Designing a minibinder against the bacterial excinuclease ATPase subunit

Target, the excinuclease ATPase subunit: MMKISKLAACALILGATVPNVTYARDLDKSDPDRAHILAAVHRLNDGEPDLKDYHYFVVDLIKDHDAAFACVALADKDGSLEMTDDQAEIMKFALERRNAQWVATDLGGVGFAVGAKPVQSDCKVEGRIVDTRDDVNAALKAIAHKPFSSR

Starting binder: MEKSLEEVAEEILKEIVKLVREDGFKIEEDDVEVKKEGNSVELESEYFRIRLVQEGDRYKLEMIRGKPENHGLRYRTILRKLRKLL

Predicted complex (target, then binder):
């Protein structure tokens, strides 16, 4: 009497396809650079009285060595997206770490009509998603600032 | 009922000229270059470059800072006021 039992169907069902969906990126909340980057954005905005009491909702946030890109919206103290008159906006920043401190440069903002939520594609700079230190430098060139020093 | 891209762009043009003047700069509507391209309108002067884009059921207004000598403009404040026209 022969027993035939073993099938290793290892190549099969693990291939559940993920739809091509663009997700907002963030840093790990335990990464101390996340808080330091957002604090640098806050320091840049300290001269704006109507931003003093807001928090940031992260739409897109990346770090590559000594460069970062932060695309944020305003949030209430609970971290929920702030909608003023059913409208939102995002702000985009390039950052460089200098002498153990992050320094932010304003890349410009985007405003939205009624009911719209920010998505990663709204964080493009000159039509490009910012992924790397080279992309951060290119974004700075687009606004006629000198690029950050490379490592 | 719905405002067209051109109607929204005209409202934005008038308002940004007004806001730039309120910040103390000389500008007229005729100084602003207007370029329509498909679903977008770009408004450019020596003080600003803004792009109004219609994406499905939403308008998106991007404002890019002008040349360094124009750093006296309150770009974020201007953007916040313009978004109310969307």
């Amino acid at each position: 009497m022969m027993k035939i039992s073993k099938l290793a169907a290892c190549a099969l069902i693990l291939g559940a396809t993920v739809p091509n969906v663009t997700y907002a990126r963030d840093l790990d909340k335990s990464d101390p650079d996340r808080a330091h980057i957002l604090a640098a954005v806050h320091r840049l905005n300290d001269g704006e009285p109507d931003l003093k009491d807001y928090h940031y909702f992260v739409v897109d946030l990346i770090k590559d060595h000594d460069a970062a890109f932060a695309c944020v919206a305003l949030a209430d103290k609970d971290g929920s997206l702030e909608m003023t008159d059913d409208q939102a906006e995002i702000m985009k920043f390039a950052l460089e770490r200098r002498n153990a401190q992050w320094v932010a440069t304003d890349l410009g903002g985007v405003g939205f009509a009624v009911g719209a939520k920010p998505v990663q594609s709204d964080c493009k700079v000159e039509g490009r998603i910012v992924d790397t230190r080279d992309d951060v430098n290119a974004a700075l060139k687009a606004i006629a600032h000198k690029p950050f020093s490379s490592r | 009922m719905e405002k067209s891209l051109e109607e929204v762009a005209e409202e934005i043009l008038k308002e940004i000229v007004k806001l730039v003047r309120e910040d103390g700069f000389k500008i007229e509507e005729d100084d602003v270059e207007v370029k329509k391209e498909g679903n977008s309108v770009e408004l450019e002067s020596e003080y600003f470059r803004i792009r109004l884009v219609q994406e499905g059921d939403r308008y998106k207004l991007e404002m890019i800072r002008g040349k360094p000598e124009n750093h006296g403009l309150r770009y974020r404040t201007i953007l916040r006021k313009l978004r109310k026209l969307l």

All structures and outcomes described here are computed predictions, and none comes from an experiment.

Variant 1. The edit p.Ile64Ser lies in the binder's fourth strand, where isoleucine only grazes target Glu126 and Ile143. Carrying it, the binder is predicted to attach far more firmly. Serine lies lightly against target Leu107 and Gly108, and the binder settles into a different position. Perhaps the smaller side chain lets the strand seat better. This becomes the working design.

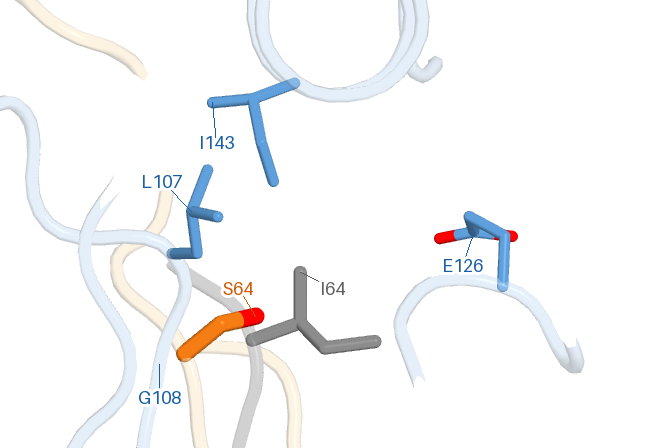
The edit p.Ile64Ser, with the old side chain in gray, the new one in orange, and target Leu107, Gly108, Glu126 and Ile143 in blue. In every panel, a dashed line is a polar contact in that particular model; the text counts only contacts that most of the models share.

Variant 2. In p.Gly66Pro + p.Leu86Met, two binder loop residues change. Gly66 has no lasting contact with the target, while Leu86 rests on target Phe112 and Ala113. Relative to the working design, predicted binding improves. Methionine keeps the same partners, proline makes no stable contact, and binder Arg58 now engages target Phe112, Lys117 and Asp122. Proline may stiffen its loop, but the two effects cannot be separated. Both edits are carried forward.

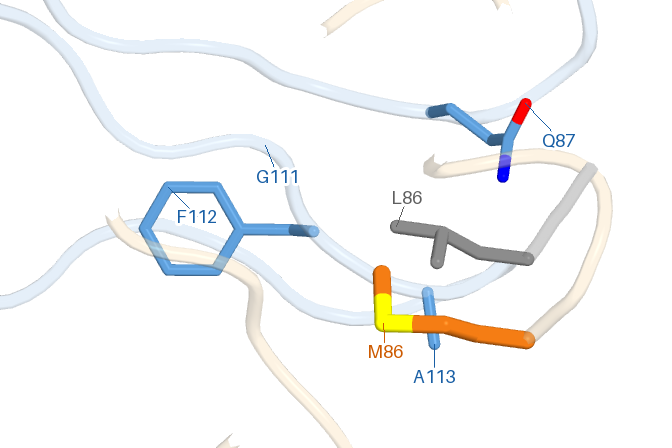
The edit p.Leu86Met beside target Gln87, Gly111, Phe112 and Ala113.

Variant 3. Consider p.Arg49Lys + p.Leu79His. In the binder's third strand, Arg49 forms a salt bridge with target Glu126, and in its second helix, Leu79 covers target Gly109, Val110 and Gly111. The pair is predicted to hurt binding. Lysine keeps the bridge and histidine hydrogen-bonds to the target Gly111 backbone, but binder Arg58 loses its contacts. A polar ring may suit this nonpolar patch less well than leucine. Neither edit is kept.

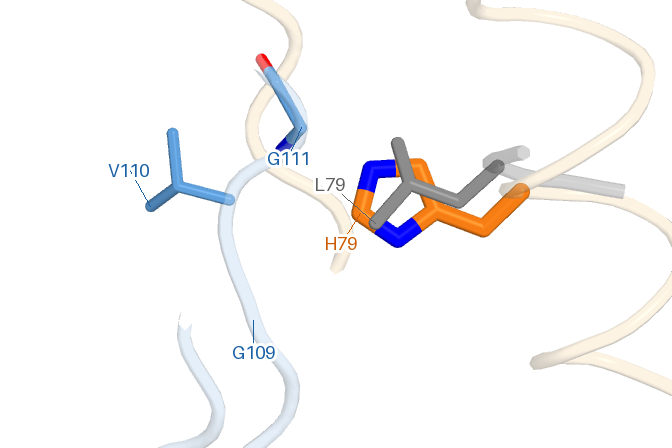
The edit p.Leu79His with target Gly109, Val110 and Gly111.

Variant 4. Next is p.Leu61Phe + p.Arg76Glu. Binder Leu61, in the fourth strand, pairs its backbone with target Gly111. Binder Arg76, in the second helix, lies against target Met91 and forms a salt bridge with target Asp106. With these edits, the binder is expected to attach far less firmly. It shifts, the backbone bond disappears, and the new glutamate sits near target Glu89. Charge repulsion and disturbed strand pairing could both contribute. The working design stands.

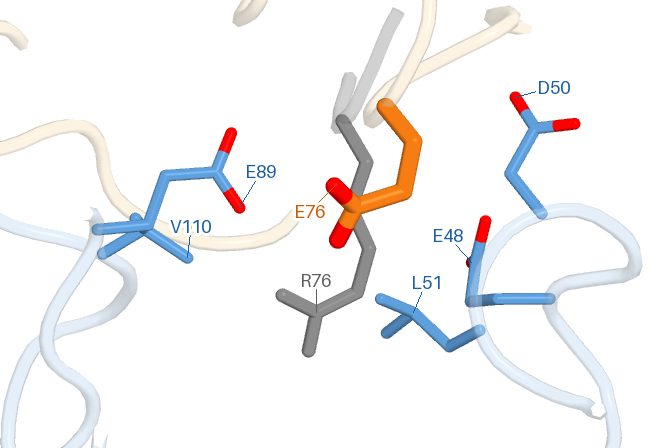
The edit p.Arg76Glu near target Glu48, Asp50, Leu51 and Glu89, with the old binder laid onto the new pose.

Variant 5. The edits are p.Arg58Lys + p.Glu62Val + p.Arg76Lys + p.Arg80Gln. On the binder's fourth strand, Arg58 touches target Phe112, Lys117 and Asp122, and Glu62 leans on target Val110. On its second helix, Arg76 and Arg80 form salt bridges with target Asp106 and Glu89, respectively. Modelled binding deteriorates sharply. No reliable bound arrangement emerges, so contacts cannot explain the loss. All four edits are dropped.

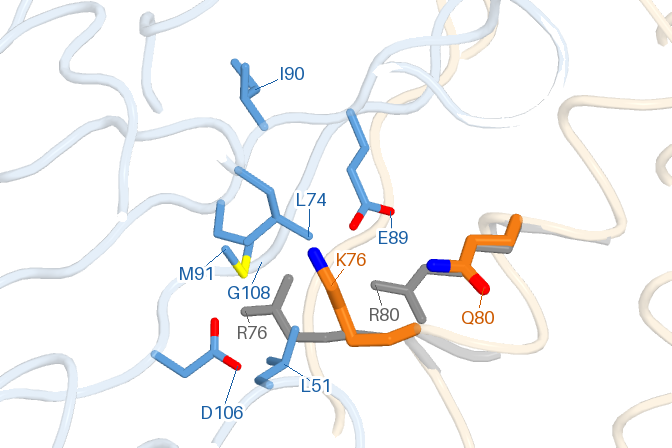
The edits p.Arg76Lys + p.Arg80Gln, laid onto the earlier design's pose, near target Leu51, Glu89, Met91 and Asp106.

Variant 6. Now take p.Arg76Ala alone, which trims the side chain that reaches target Met91 and Asp106. It greatly hurts predicted binding. Alanine merely brushes target Glu48, Leu51, Glu89 and Met91, and the binder moves, losing contacts at its Arg49 and Arg58 as well. The arginine's reach and charge probably anchor the helix in this acidic region. Arg76 stays.

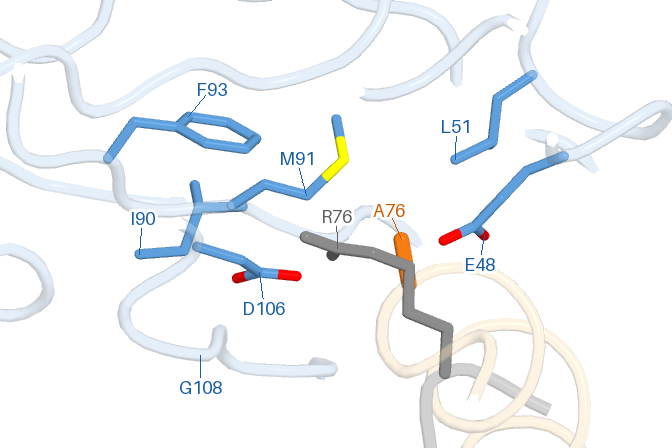
The edit p.Arg76Ala among target Glu48, Leu51, Met91 and Asp106.

Variant 7. Both edits in p.Arg58Lys + p.Leu61His fall in the binder's fourth strand, where Arg58 meets target Phe112, Lys117 and Asp122, and Leu61 bonds to the target Gly111 backbone. Carrying them, the binder is predicted to hold far less firmly. It cannot be placed on the target with confidence. A polar histidine might unsettle the pairing strand, although there are no contacts to test that idea. The pair is set aside.

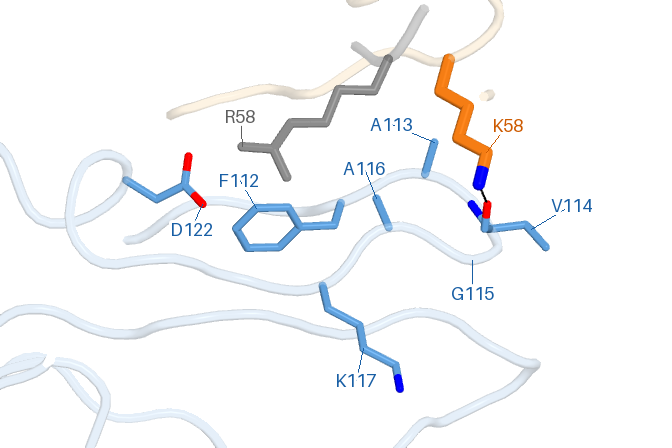
The edit p.Arg58Lys with target Phe112, Ala116, Lys117 and Asp122.

Variant 8. Here the edits are p.Arg49His + p.Tyr59Phe + p.Arg65Lys + p.Arg76Leu. Binder Arg49 pairs with target Glu126, and binder Tyr59, in the fourth strand, shares a backbone hydrogen bond with target Ala113. The binder's loop residue Arg65 and helix residue Arg76 both form salt bridges with target Asp106. Against the working design, computed binding deteriorates severely. All three bridges and the backbone bond vanish, while leucine settles on target Asp50, Leu51 and Glu89. Lost charge pairing is a plausible cause, though no single edit can be blamed. None is retained.

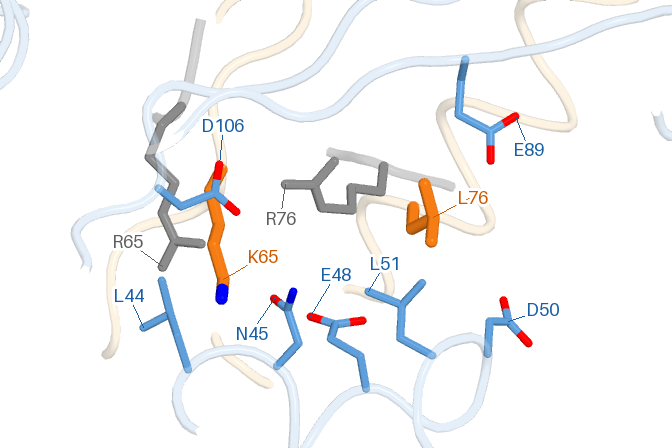
The edits p.Arg65Lys + p.Arg76Leu near target Asp50, Leu51, Glu89 and Asp106.

Variant 9. Let's turn to p.Arg58Val + p.Tyr59Phe + p.Arg83Met + p.Met86Leu. Binder Arg58 contacts target Phe112, Lys117 and Asp122, while binder Tyr59 and Met86 both meet target Ala113. Arg83, in the binder's second helix, engages target Gln87, Ala88 and Glu89. The set is predicted to help binding. Valine just reaches target Ala116, and phenylalanine and leucine preserve their predecessors' contacts. Methionine gives up the salt bridge to target Glu89 but lies against target Gln87 and Gly111. Nonpolar packing may compensate for the lost bridges, but the credit belongs to the group. All four edits enter the working design.

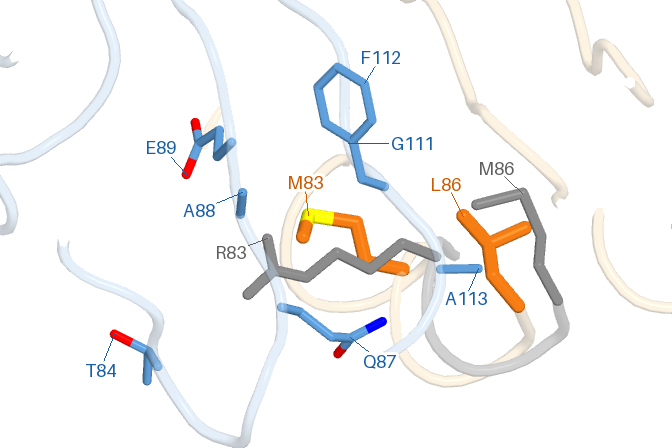
The edits p.Arg83Met + p.Met86Leu beside target Gln87, Glu89, Gly111, Phe112 and Ala113.

Variant 10. The set p.Glu10Lys + p.Met63Trp + p.Ser64Ile + p.Met83Arg spans the binder. Its Glu10, in the first helix, has no regular partner. In its fourth strand, Met63 pairs with the target Gly109 backbone and Ser64 skims target Leu107 and Gly108. Its Met83 rests on target Gln87 and Gly111. So edited, the binder is expected to attach much less firmly. Tryptophan keeps the backbone bond and arginine regains target Glu89, yet the binder shifts and its Leu79 leaves target Gly109. Added bulk along the strand may spoil the fit. The edits are discarded.

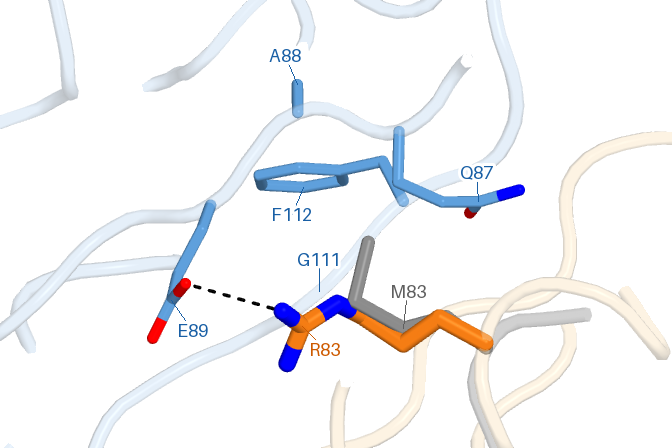
The edit p.Met83Arg with target Gln87, Ala88, Glu89 and Gly111.

Variant 11. Next comes p.Lys60Arg + p.Tyr75Arg + p.Leu79Phe + p.Leu86Arg. Binder Lys60, in the fourth strand, forms a salt bridge with target Asp122, and binder Tyr75, in the second helix, hydrogen-bonds to target Asp106. The two leucines cover target Gly109, Val110, Phe112 and Ala113. Predicted binding falls steeply relative to the working design. No dependable complex is obtained, so disrupted nonpolar packing is only a guess at the cause. Nothing is carried forward.

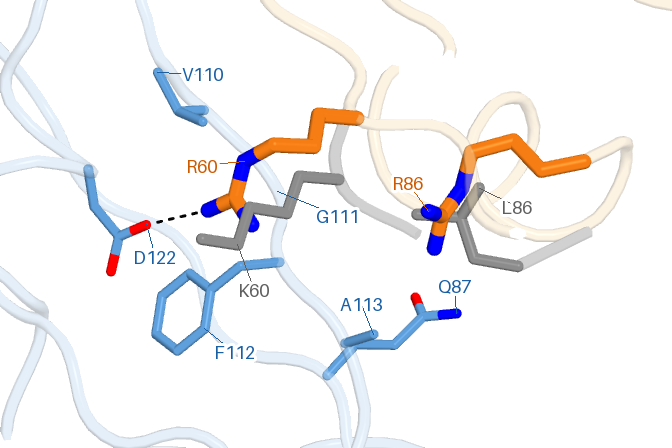
The edits p.Lys60Arg + p.Leu86Arg near target Val110, Phe112, Ala113 and Asp122.

Variant 12. Consider p.Arg76Tyr. In the working design, this arginine forms salt bridges with target Glu89 and Asp106 and lies on target Met91. The edit hurts modelled binding. Tyrosine spreads over target Asp50, Leu51, Leu74 and Met91 and hydrogen-bonds to target Glu89, but both bridges are gone. Broader packing apparently cannot replace what arginine supplies, and Arg76 remains.

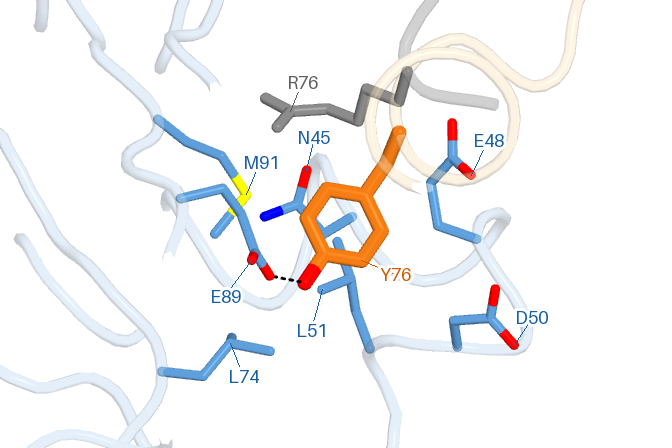
The edit p.Arg76Tyr among target Asp50, Leu51, Leu74, Glu89 and Met91.

Variant 13. The pair p.Ser64Ala + p.Arg65Glu alters the end of the binder's fourth strand and the following loop. Serine lightly touches target Leu107 and Gly108, while arginine lies along target Asp106 and shares a backbone bond with target Leu107. Carrying both edits, the binder is predicted to attach far less firmly. Alanine sits much as serine does, but glutamate lacks the backbone bond and brings a negative charge beside target Asp106. Repulsion is a likely explanation, though neither edit is tested alone. Both are dropped.

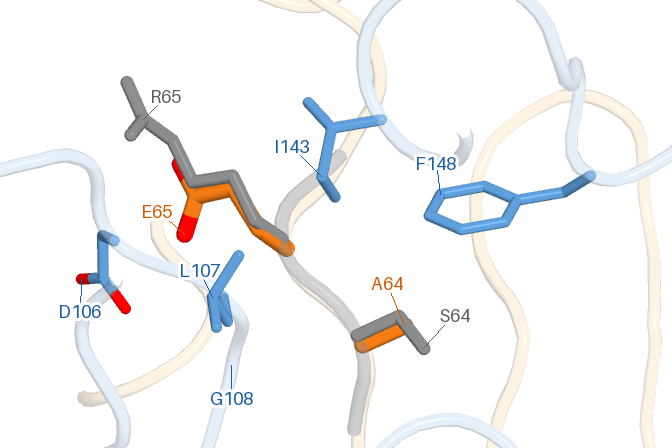
The edits p.Ser64Ala + p.Arg65Glu beside target Asp106, Leu107 and Gly108.

Variant 14. The edits are p.Glu46Leu + p.Val58Ala + p.Lys67Arg + p.Arg80Gly. In the binder's loops, Glu46 has no stable partner and Lys67 grazes target Ile143. Binder Val58 brushes target Ala116, and binder Arg80 forms salt bridges with target Asp50 and Glu89. Computed binding deteriorates greatly. The new arginine makes extensive contact around target Ile143 and Lys146, but glycine holds nothing. Losing the bridges, and perhaps loosening the helix with glycine, may outweigh that gain. The working design is unchanged.

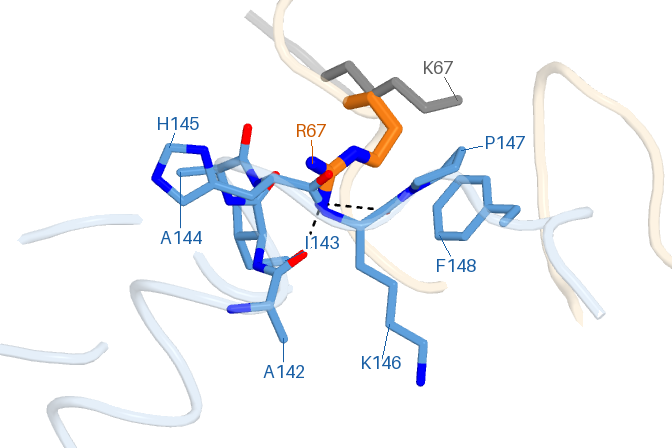
The edit p.Lys67Arg with target Ala142, Ile143, Lys146, Pro147 and Phe148.

Variant 15. Let's look at p.Arg49Lys by itself, at the salt bridge to target Glu126. It makes little difference to predicted binding. Lysine keeps the bridge, so either positive side chain seems adequate. This points to p.Leu79His as the likelier liability in variant 3, although the surrounding design differs. Arg49 is retained.

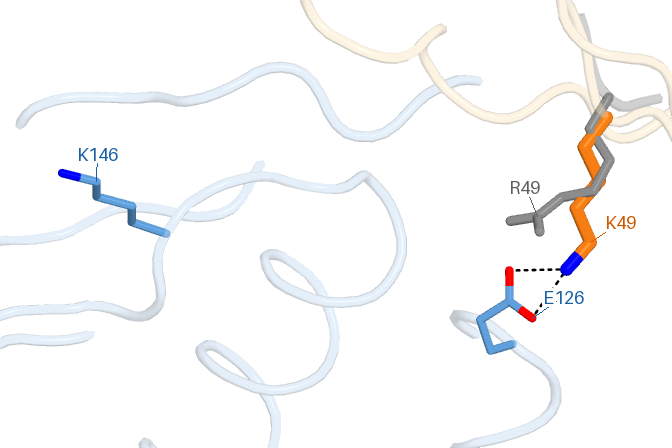
The edit p.Arg49Lys near target Glu126 and Lys146.

Variant 16. The edit p.Glu46Gln neutralizes a binder loop residue with no persistent target contact. Carrying it, the binder is expected to attach about as firmly as before. Glutamine also finds no lasting partner, which probably explains the indifference, though binder Lys67 now touches target His145. The edit is not adopted.

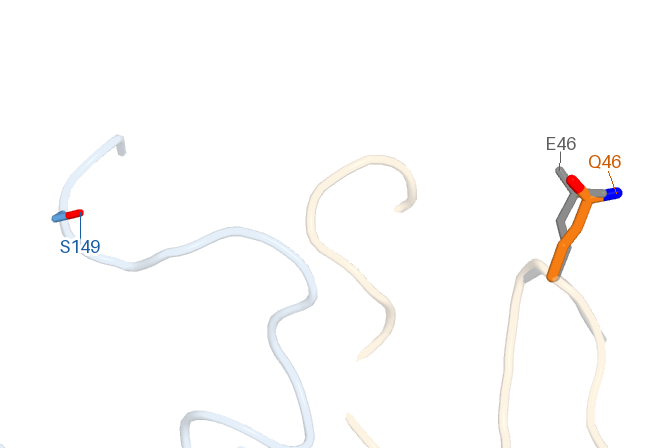
The edit p.Glu46Gln with target Ser149.

Variant 17. In p.Glu62Tyr, a ring replaces the fourth-strand glutamate that leans on target Val110. Relative to the working design, predicted binding deteriorates. Tyrosine touches the same valine, while binder Arg80 loses its packing against target Glu89. These small changes do not clearly explain the result. Glu62 stays.

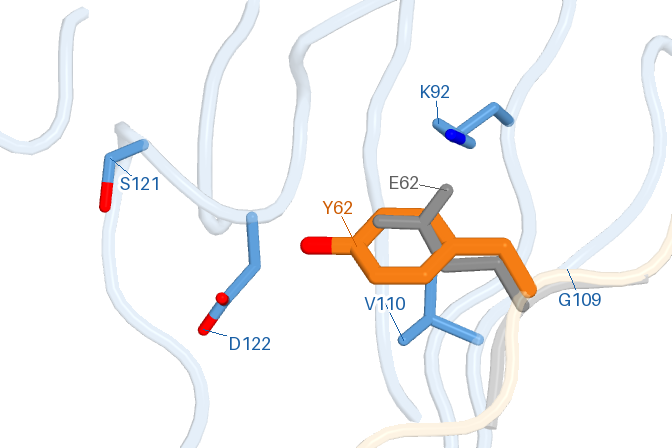
The edit p.Glu62Tyr beside target Lys92, Val110 and Asp122.

Variant 18. Take p.Arg76His, which replaces the arginine reaching target Glu89, Met91 and Asp106. It is predicted to hurt binding. Histidine rests on target Leu51 and Met91 without either salt bridge, and binder Arg80 loses its bridge to target Asp50. Histidine is probably too short and too rarely charged to serve here. The edit is set aside.

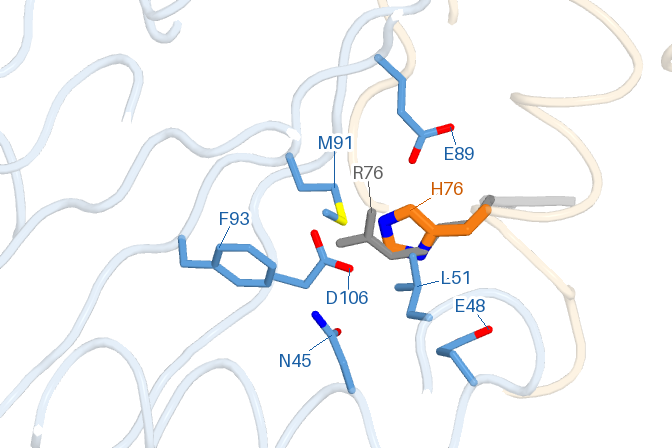
The edit p.Arg76His among target Leu51, Glu89, Met91 and Asp106.

The best design overall is variant 9, which is predicted to bind far better than the start. It carries p.Arg58Val + p.Tyr59Phe + p.Ile64Ser + p.Gly66Pro + p.Arg83Met, with binder position 86 back at leucine.

Final binder: MEKSLEEVAEEILKEIVKLVREDGFKIEEDDVEVKKEGNSVELESEYFRIRLVQEGDVFKLEMSRPKPENHGLRYRTILRKLMKLL

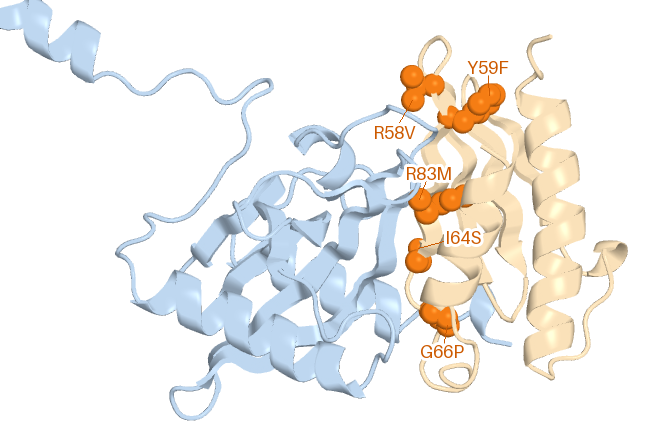
The whole final complex, with the target in pale blue, the binder in pale orange, and side chains that differ from the start as orange spheres.

The predictions favor a binder that lays a strand along the target, with the backbones of binder Phe59, Leu61, Met63 and Arg65 bonded to target Ala113, Gly111, Gly109 and Leu107. At binder position 64, small serine is strongly preferred to isoleucine. Nonpolar binder Leu79, Met83 and Leu86 cover the same stretch of target, although the evidence for them comes from combined edits.

They also favor positive side chains facing the target's acids. Binder Arg76, between target Glu89 and Asp106, is the clearest case, since alanine, tyrosine and histidine each weaken predicted binding. Binder Arg80 pairs with target Asp50 and Glu89, binder Lys60 with target Asp122, and either arginine or lysine at binder position 49 with target Glu126. Binder Arg65 and Tyr75 add contacts around target Asp106. Not every salt bridge is needed, as the best design does without those at binder positions 58 and 83.

On the binder, the predictions argue against replacing Arg76 and against tyrosine at position 62. More tentatively, they disfavor acids at 65 or 76, rings in place of Leu61, Met63 or Leu79, and glycine at 80. New contacts at the rim do not appear to make up for losses along the paired strand and the charged helix.